Engineer: The target is a bacterial ChlI/MoxR AAA lid domain-containing protein: MVLRYALSLVRTSRLKGSDAPEFVSKWVQYGASVRAAQYLILGGKARALTQGRYHVSFDDIRALARPVLRHRVLLNFHAESEGITSDQVVDQLVEAVPVPASQM

The starting design is a 75-residue minibinder: HRAEKLLRLRKLKQIIKELQPMIDEMKKEMEAAKAKGGKKGDDDDEEYEEDTLRPFEKLYKILKRQSKQIEKELQ

Here is the predicted structure of the unmutated complex.
Amino acid sequence: MVLRYALSLVRTSRLKGSDAPEFVSKWVQYGASVRAAQYLILGGKARALTQGRYHVSFDDIRALARPVLRHRVLLNFHAESEGITSDQVVDQLVEAVPVPASQM
Amino acid sequence: HRAEKLLRLRKLKQIIKELQPMIDEMKKEMEAAKAKGGKKGDDDDEEYEEDTLRPFEKLYKILKRQSKQIEKELQ
Repeated sequence: MVLRYALSLVRTSRLKGSDAPEFVSKWVQYGASVRAAQYLILGGKARALTQGRYHVSFDDIRALARPVLRHRVLLNFHAESEGITSDQVVDQLVEAVPVPASQM
Repeated sequence: HRAEKLLRLRKLKQIIKELQPMIDEMKKEMEAAKAKGGKKGDDDDEEYEEDTLRPFEKLYKILKRQSKQIEKELQ
């Protein structure tokens, strides 16, 4: 499930046309690759293990979304002219691909 | 007790082994961006290190420290 969530973040960033969320079709020139999903999973495993956990949570993936995707999602000129940052787009990706409720 | 430490040590070493090439790849991406961009501005390079590479280097260092601690406990 965590792998599928990471892949969904990456796939959503690559969607085009009517399948894409509006912010993606509007601002994203080139979405992240499958390599980004690998980084999310491995980083998530590392983060969980540093905290004494032996399984990755969705929170681990969310915590790594900005660092991993910031430089792997290329924004178009329209986004730059409006002052849209990669971090803003990454935040909207996280919102568009829902996660389960927090473990709290 | 000893078995739990051995299991954790094995998992720590496995993740450390997987992280090393990923961190090396991130460093190569940073160096390639510098060479290709020809930018003299420091902000983009510092932002990549601070925002992308450094969090992963921090995780790596923590895992290494925990691994070494368990190795000492098993001696």

How does it sit on the target?

Analyst: All structures and binding effects here are computed, with nothing measured in an assay. Two binder helices lie against a largely helical surface. On binder helix 1, R8, K11, L12, I15, L19, M22 and M26 run from target Y54 and L49, past A46 and L42, to Y39. On helix 2, F56 rests on target G43 and V68, L59 on target A46 and R47, and L63 on target A46, L49 and T50. Binder R8 and Q66 hydrogen-bond to the target backbone, while E29 and D51 form salt bridges with target R72 and R70, respectively.

Engineer: What does E25A/M26I/E29F/L63E do to the binder?

Analyst: It is predicted to bind far worse, so the starting design remains the parent. No reliable pose emerges to show the new contacts. E29F removes the charge that pairs with target R72, and L63E puts a carboxylate where leucine meets target A46, L49 and T50. Either could be costly, but neither is separated from the substitutions beside target Y39.

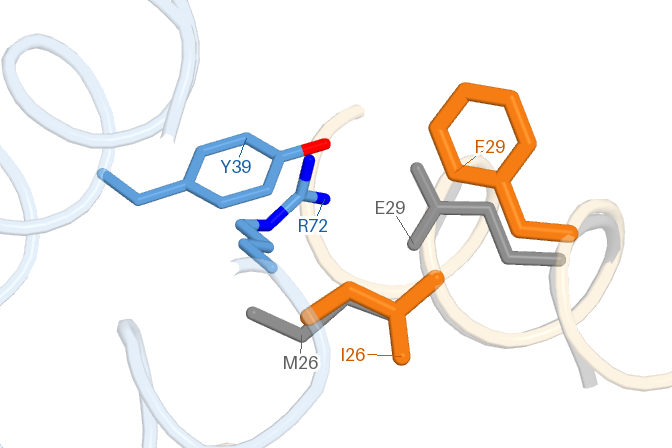
E29F and M26I laid onto the parent's pose near target Y39 and R72, with old side chains gray, new ones orange and target residues blue. Dashes in these pictures mark polar contacts in a single prediction; the description keeps to bonds found in a majority of the models.

Engineer: How does F56Y fare?

Analyst: It scores level with the parent and is not kept. Tyrosine still covers target G43 and V68, and adds packing and a backbone hydrogen bond at target Y39. Binder L19 loses touch with target A46, so gains and losses may cancel.

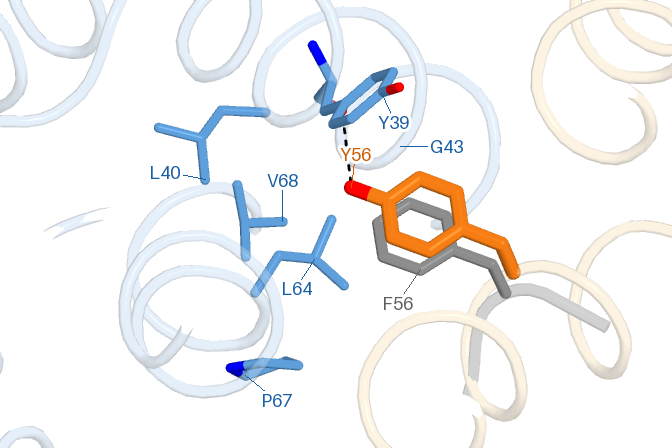
F56Y among target Y39, L40, G43, L64, P67 and V68.

Engineer: And T52W, in helix 2?

Analyst: Predicted affinity hardly moves, and threonine stays. Its hydrogen bond to the backbone of target P67 gives way to ring packing against target P67 and H71. Binder F56 reaches target Y39, but D51 loses its salt bridge to target R70, suggesting an even trade of polar contacts for packing.

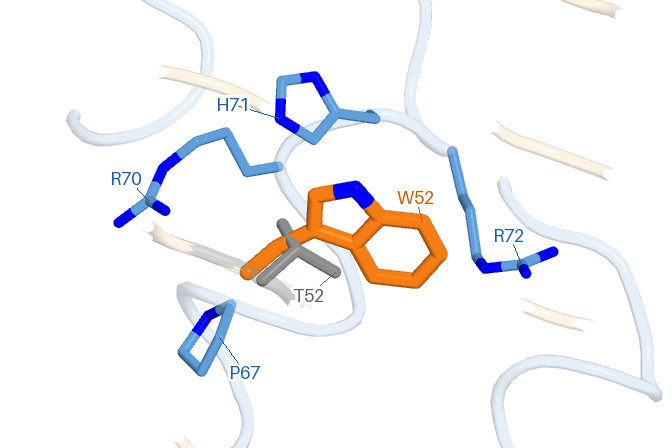
T52W beside target P67, R70, H71 and R72.

Engineer: What about K11F, in helix 1?

Analyst: The candidate ranks about the same and is set aside. The ring lies against target L49 and Y54, as lysine does, and binder R8 gains a hydrogen bond to target Y54. Lysine's hydrocarbon stem may already supply the packing this spot can use.

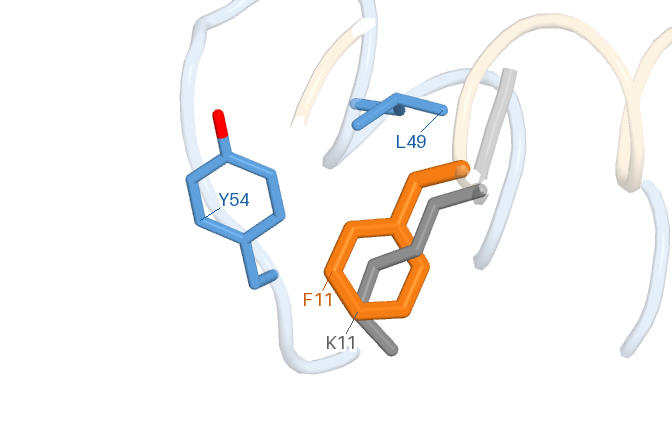
K11F next to target L49 and Y54.

Engineer: What comes of K11R/I15T/L59M?

Analyst: The calculation has no clear preference, so the parent stands. Arginine keeps lysine's partners. The smaller T15 holds target A46 and L49 but lets go of K45, while flexible M59 adds target G43 and T50 to leucine's contacts. A loss on one helix could be masking a gain on the other.

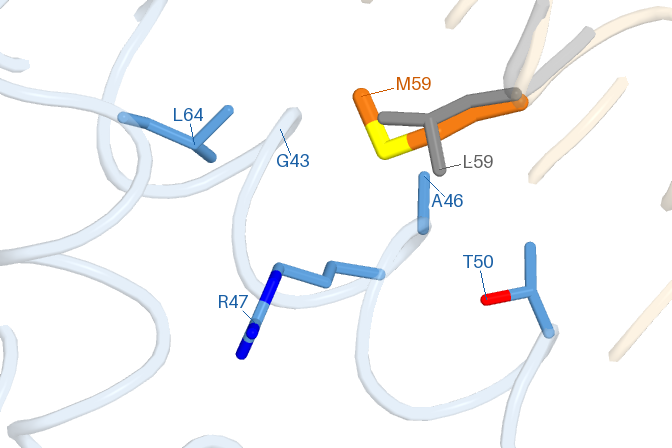
L59M among target G43, A46, R47, T50 and L64.

Engineer: How about L7Y/Y48G/L59F?

Analyst: Predicted affinity rises, and this becomes the parent. Y7 packs against target Y54, where leucine has no lasting contact. In the binder's loop, G48 replaces tyrosine's packing on target H71 with a hydrogen bond from its own backbone. F59 keeps target A46 and R47 and extends to T50 and L64, plausibly because a flat ring spans that patch well. Binder R8 also bonds to target Y54, and F56 meets target Y39. No single substitution can take the credit.

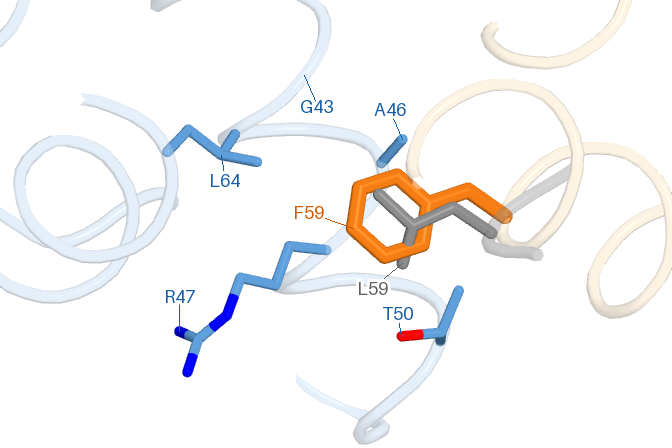
L59F among target G43, A46, R47, T50 and L64.

Engineer: What does E47L do on that parent?

Analyst: It leaves the ranking much as it is and is not adopted. Neither side chain at this loop position holds steadily to the target. Binder I15 picks up target L42, with no evident benefit.

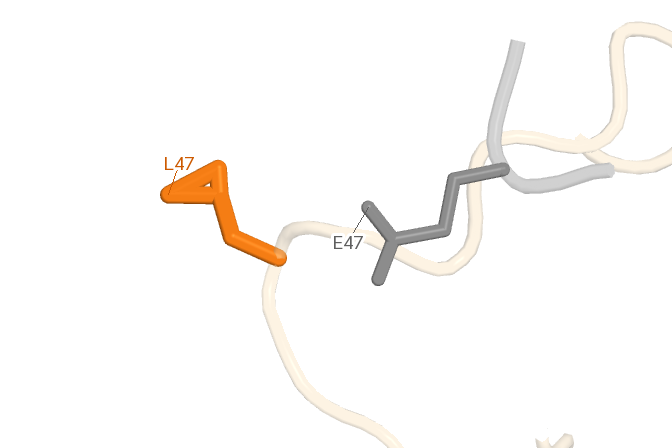
E47L, with the old binder laid onto the new pose and no target residue close enough to draw.

Engineer: And F56Y in this background?

Analyst: It again scores alongside the parent, so phenylalanine stays. Tyrosine hydrogen-bonds to the backbone of target Y39 and adds target V68, while binder F59 gains target G43. The bond may only repay the cost of taking a hydroxyl out of water.

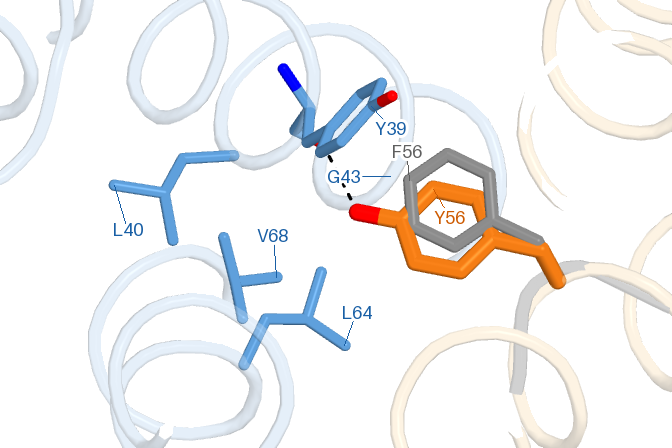
F56Y surrounded by target Y39, L40, G43, L64 and V68.

Engineer: What happens with D44T?

Analyst: Predicted binding is essentially unchanged, and so the parent remains. Neither aspartate nor threonine makes a stable target contact from this part of the loop, which probably explains why the charge is dispensable.

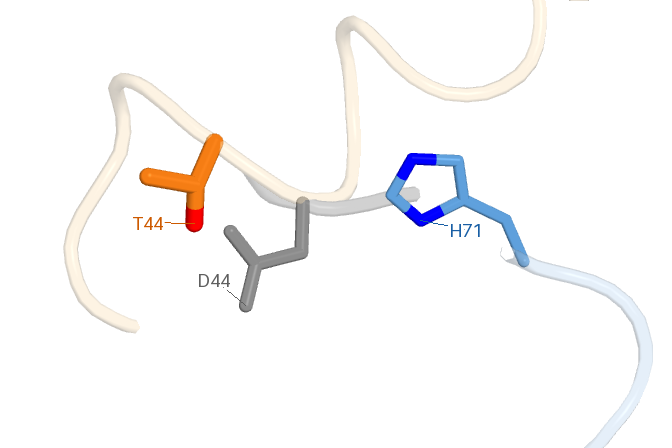
D44T near target H71.

Engineer: Where does I15M land?

Analyst: It ranks higher and is carried forward. Methionine retains isoleucine's contacts with target K45, A46 and L49 and also reaches L42. Its longer, unbranched chain may settle more easily along the target helix. Elsewhere, binder E47, D51 and T52 gain packing on target H71, P67 and Y39, respectively, while L63 leaves target A46, so the benefit may not be purely local.

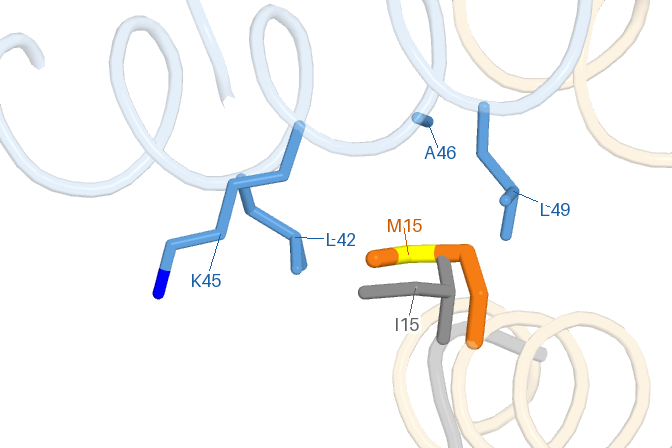
I15M against target L42, K45, A46 and L49.

Engineer: What is the result for F59W?

Analyst: The calculation disfavors it, and F59 stays. Tryptophan touches the same target residues: G43, A46, R47, T50 and L64. Nearby, however, binder D51 parts from target P67, binder P55 parts from target L64, and T52 loses the hydrogen bond it now makes to target R72. The larger ring may nudge that end of helix 2 out of place.

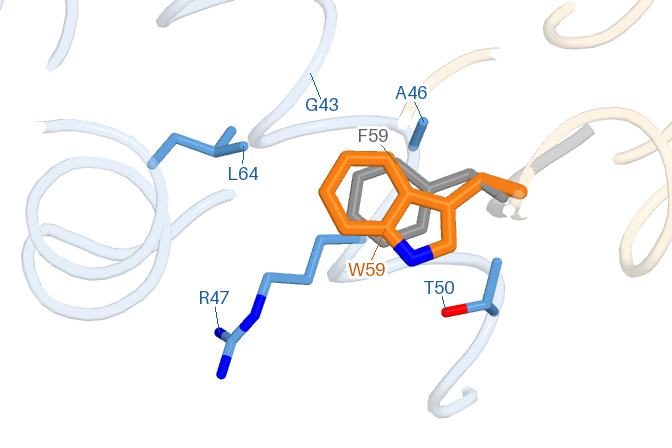
F59W amid target G43, A46, R47, T50 and L64.

Engineer: How does Y7V/G48L/F59Y compare?

Analyst: It roughly ties with the parent, which is retained. Valine gives up the packing on target Y54. L48 lies against target H71 and R72, replacing glycine's backbone hydrogen bond, which in this parent goes to target R72. Y59 keeps the ring's contacts except target G43. New loop packing might offset the losses.

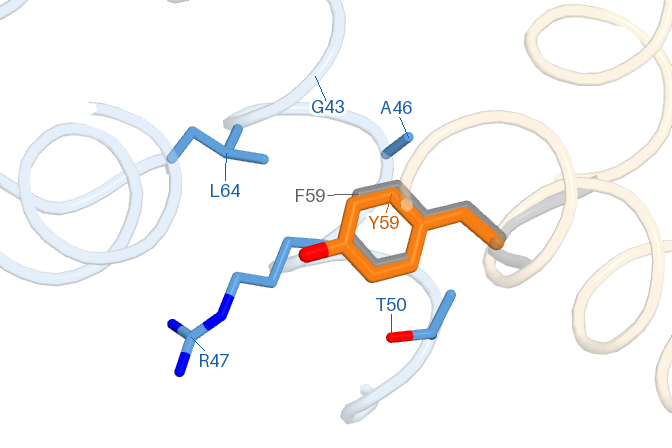
F59Y amid target G43, A46, R47, T50 and L64.

Engineer: And L6E?

Analyst: Predicted affinity holds steady, and the substitution is dropped. This helix 1 position has no persistent target contact with either side chain, so the added charge seems to matter little.

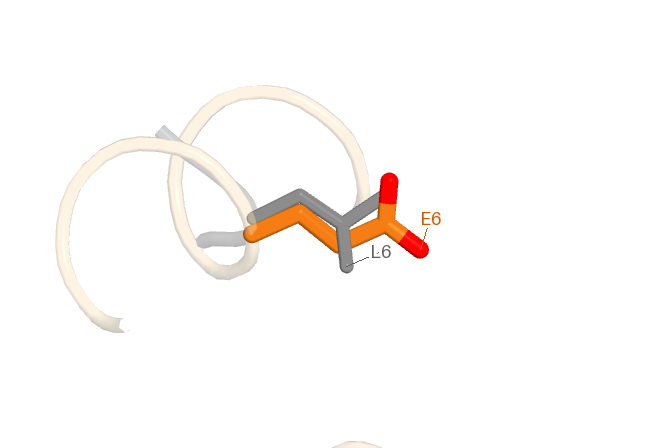
L6E, with no target residue near enough to show.

Engineer: What about Y7W/L12M/E47S?

Analyst: That candidate scores below the parent and is discarded. W7 still meets target Y54 and M12 still meets target L49, but S47 only grazes target H71. Binder R8 loses its hydrogen bond to the backbone of target L49, and K11 comes off target Y54. The new helix 1 side chains may unsettle their neighbors, though the loop change could also contribute.

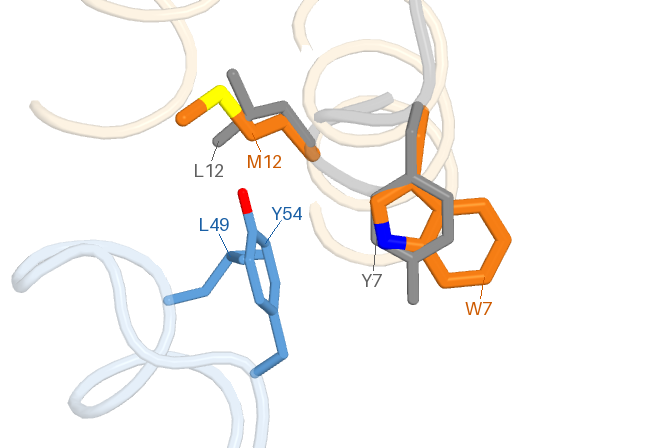
L12M and Y7W beside target L49 and Y54.

Engineer: How does M15H do?

Analyst: Predicted affinity falls, so methionine is kept. Histidine holds target K45 and L49 but loses L42 and A46, and binder E47 slips from target H71. A rigid, polar ring probably suits this mostly nonpolar stretch less well than a pliable chain.

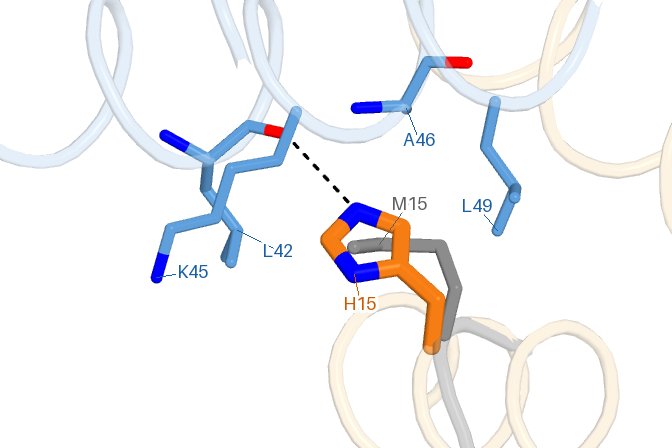
M15H by target L42, K45, A46 and L49.

Engineer: What follows from E47T?

Analyst: It ranks with the parent and goes no further. Glutamate leans on target H71, whereas the shorter threonine scarcely reaches it, suggesting that this loop contact is worth little.

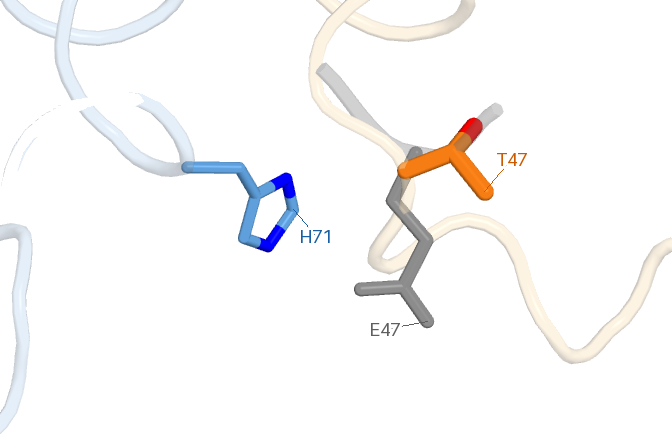
E47T near target H71.

Engineer: And M22A/D45E/E47L/E49D?

Analyst: This candidate is predicted to bind better and becomes the parent. The contacts do not explain why. A22 largely withdraws from target Y39 and L42, and position 45 of the binder has no steady partner before or after. L47 gives up target H71 and just brushes R72. The shorter D49 loses glutamate's salt bridges to target R35 and R72. The gain can be assigned only to the set.

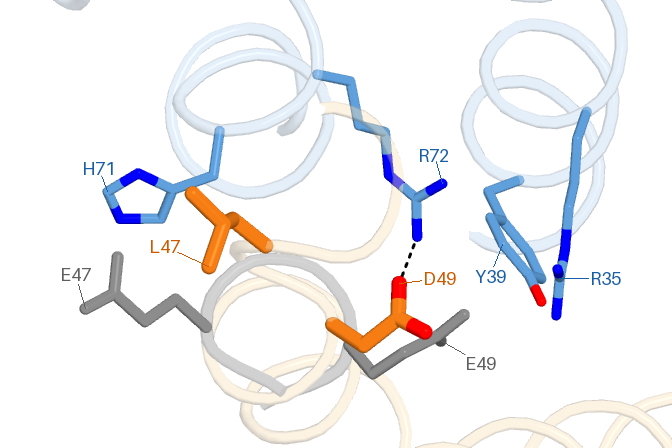
E49D and E47L with target R35, Y39, H71 and R72.

Engineer: What does K11A/D44P/L47K/G48A give?

Analyst: There is no appreciable change in predicted binding, and the parent stays. Even alanine at binder position 11 touches target L49 and Y54. P44 skims target H71 instead of Y30, K47 packs against target H71, and A48 against target H71 and R72. Binder E45 and D49 gain salt bridges to target R35. Such pairs may earn little where water competes for the charges.

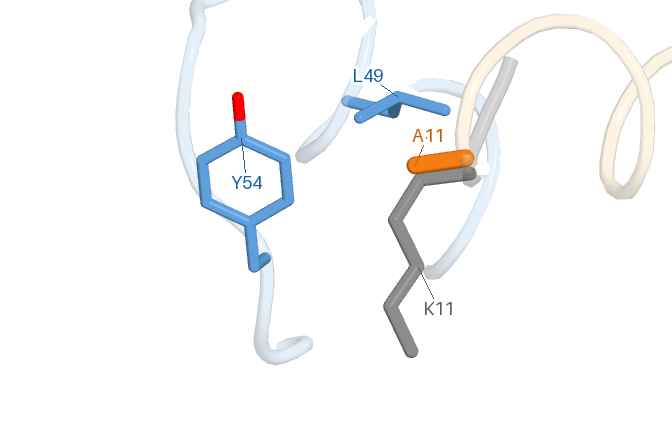
K11A facing target L49 and Y54.

Engineer: How about K11V?

Analyst: The calculation rates it about equal, and lysine is retained. Valine keeps the packing on target L49 and Y54, although binder L12 loses target L49. Since phenylalanine, arginine and alanine reach the same partners, position 11 appears permissive.

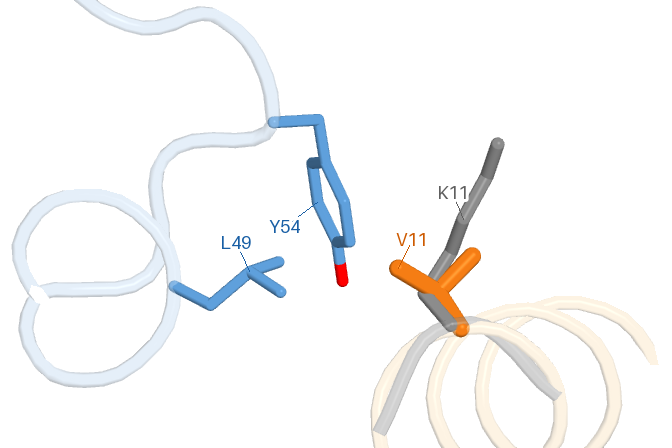
K11V facing target L49 and Y54.

Engineer: Which design ranks highest overall?

Analyst: The one carrying L7Y/I15M/M22A/D45E/E47L/Y48G/E49D/L59F. It is predicted to bind far better than the start, with a confidently modelled interface. Its sequence is: HRAEKLYRLRKLKQMIKELQPAIDEMKKEMEAAKAKGGKKGDDDEELGDEDTLRPFEKFYKILKRQSKQIEKELQ

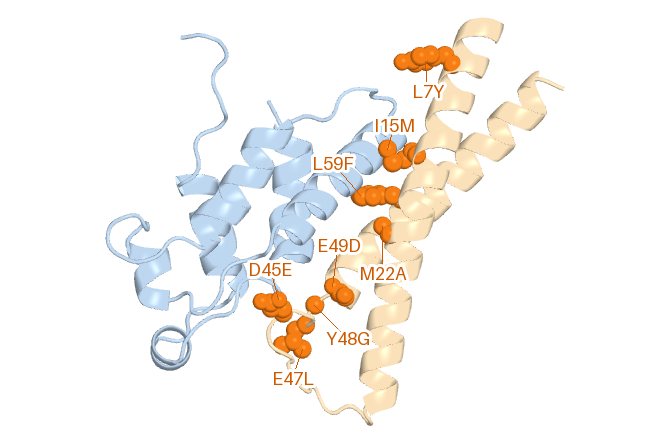
The whole final complex, with the target pale blue, the binder pale orange and side chains that differ from the start as orange spheres.

Engineer: So what does this target want from a binder?

Analyst: The predictions favor nonpolar coverage of target Y39, L42, G43, A46, L49 and T50. On binder helix 1, the clearest preference is flexible methionine at 15, flanked by L12 and L19, with M26 on target Y39 and Y7 on target Y54. On helix 2, phenylalanines at 56 and 59 lie over the small target G43, supported by P55, I62 and L63. Tyrosine at 56 is tolerated without gain, and Y7 and F59 are favored only as part of a group.

Polar contacts border this core: binder R8 and Q66 bond to the backbone of target L49 and T50, and in the final model binder E29 and D51 pair with target R35 and R70. Their individual worth is untested. Binder positions 6, 11, 44 and 47 accept varied side chains, and extra contacts alone do not ensure a higher rank.

The calculation argues against histidine at 15 and a ring as large as tryptophan at 59. It also disfavors Y7W/L12M/E47S and, most strongly, the combination that includes a charge at 63 and the loss of one at 29, though neither result singles out one substitution.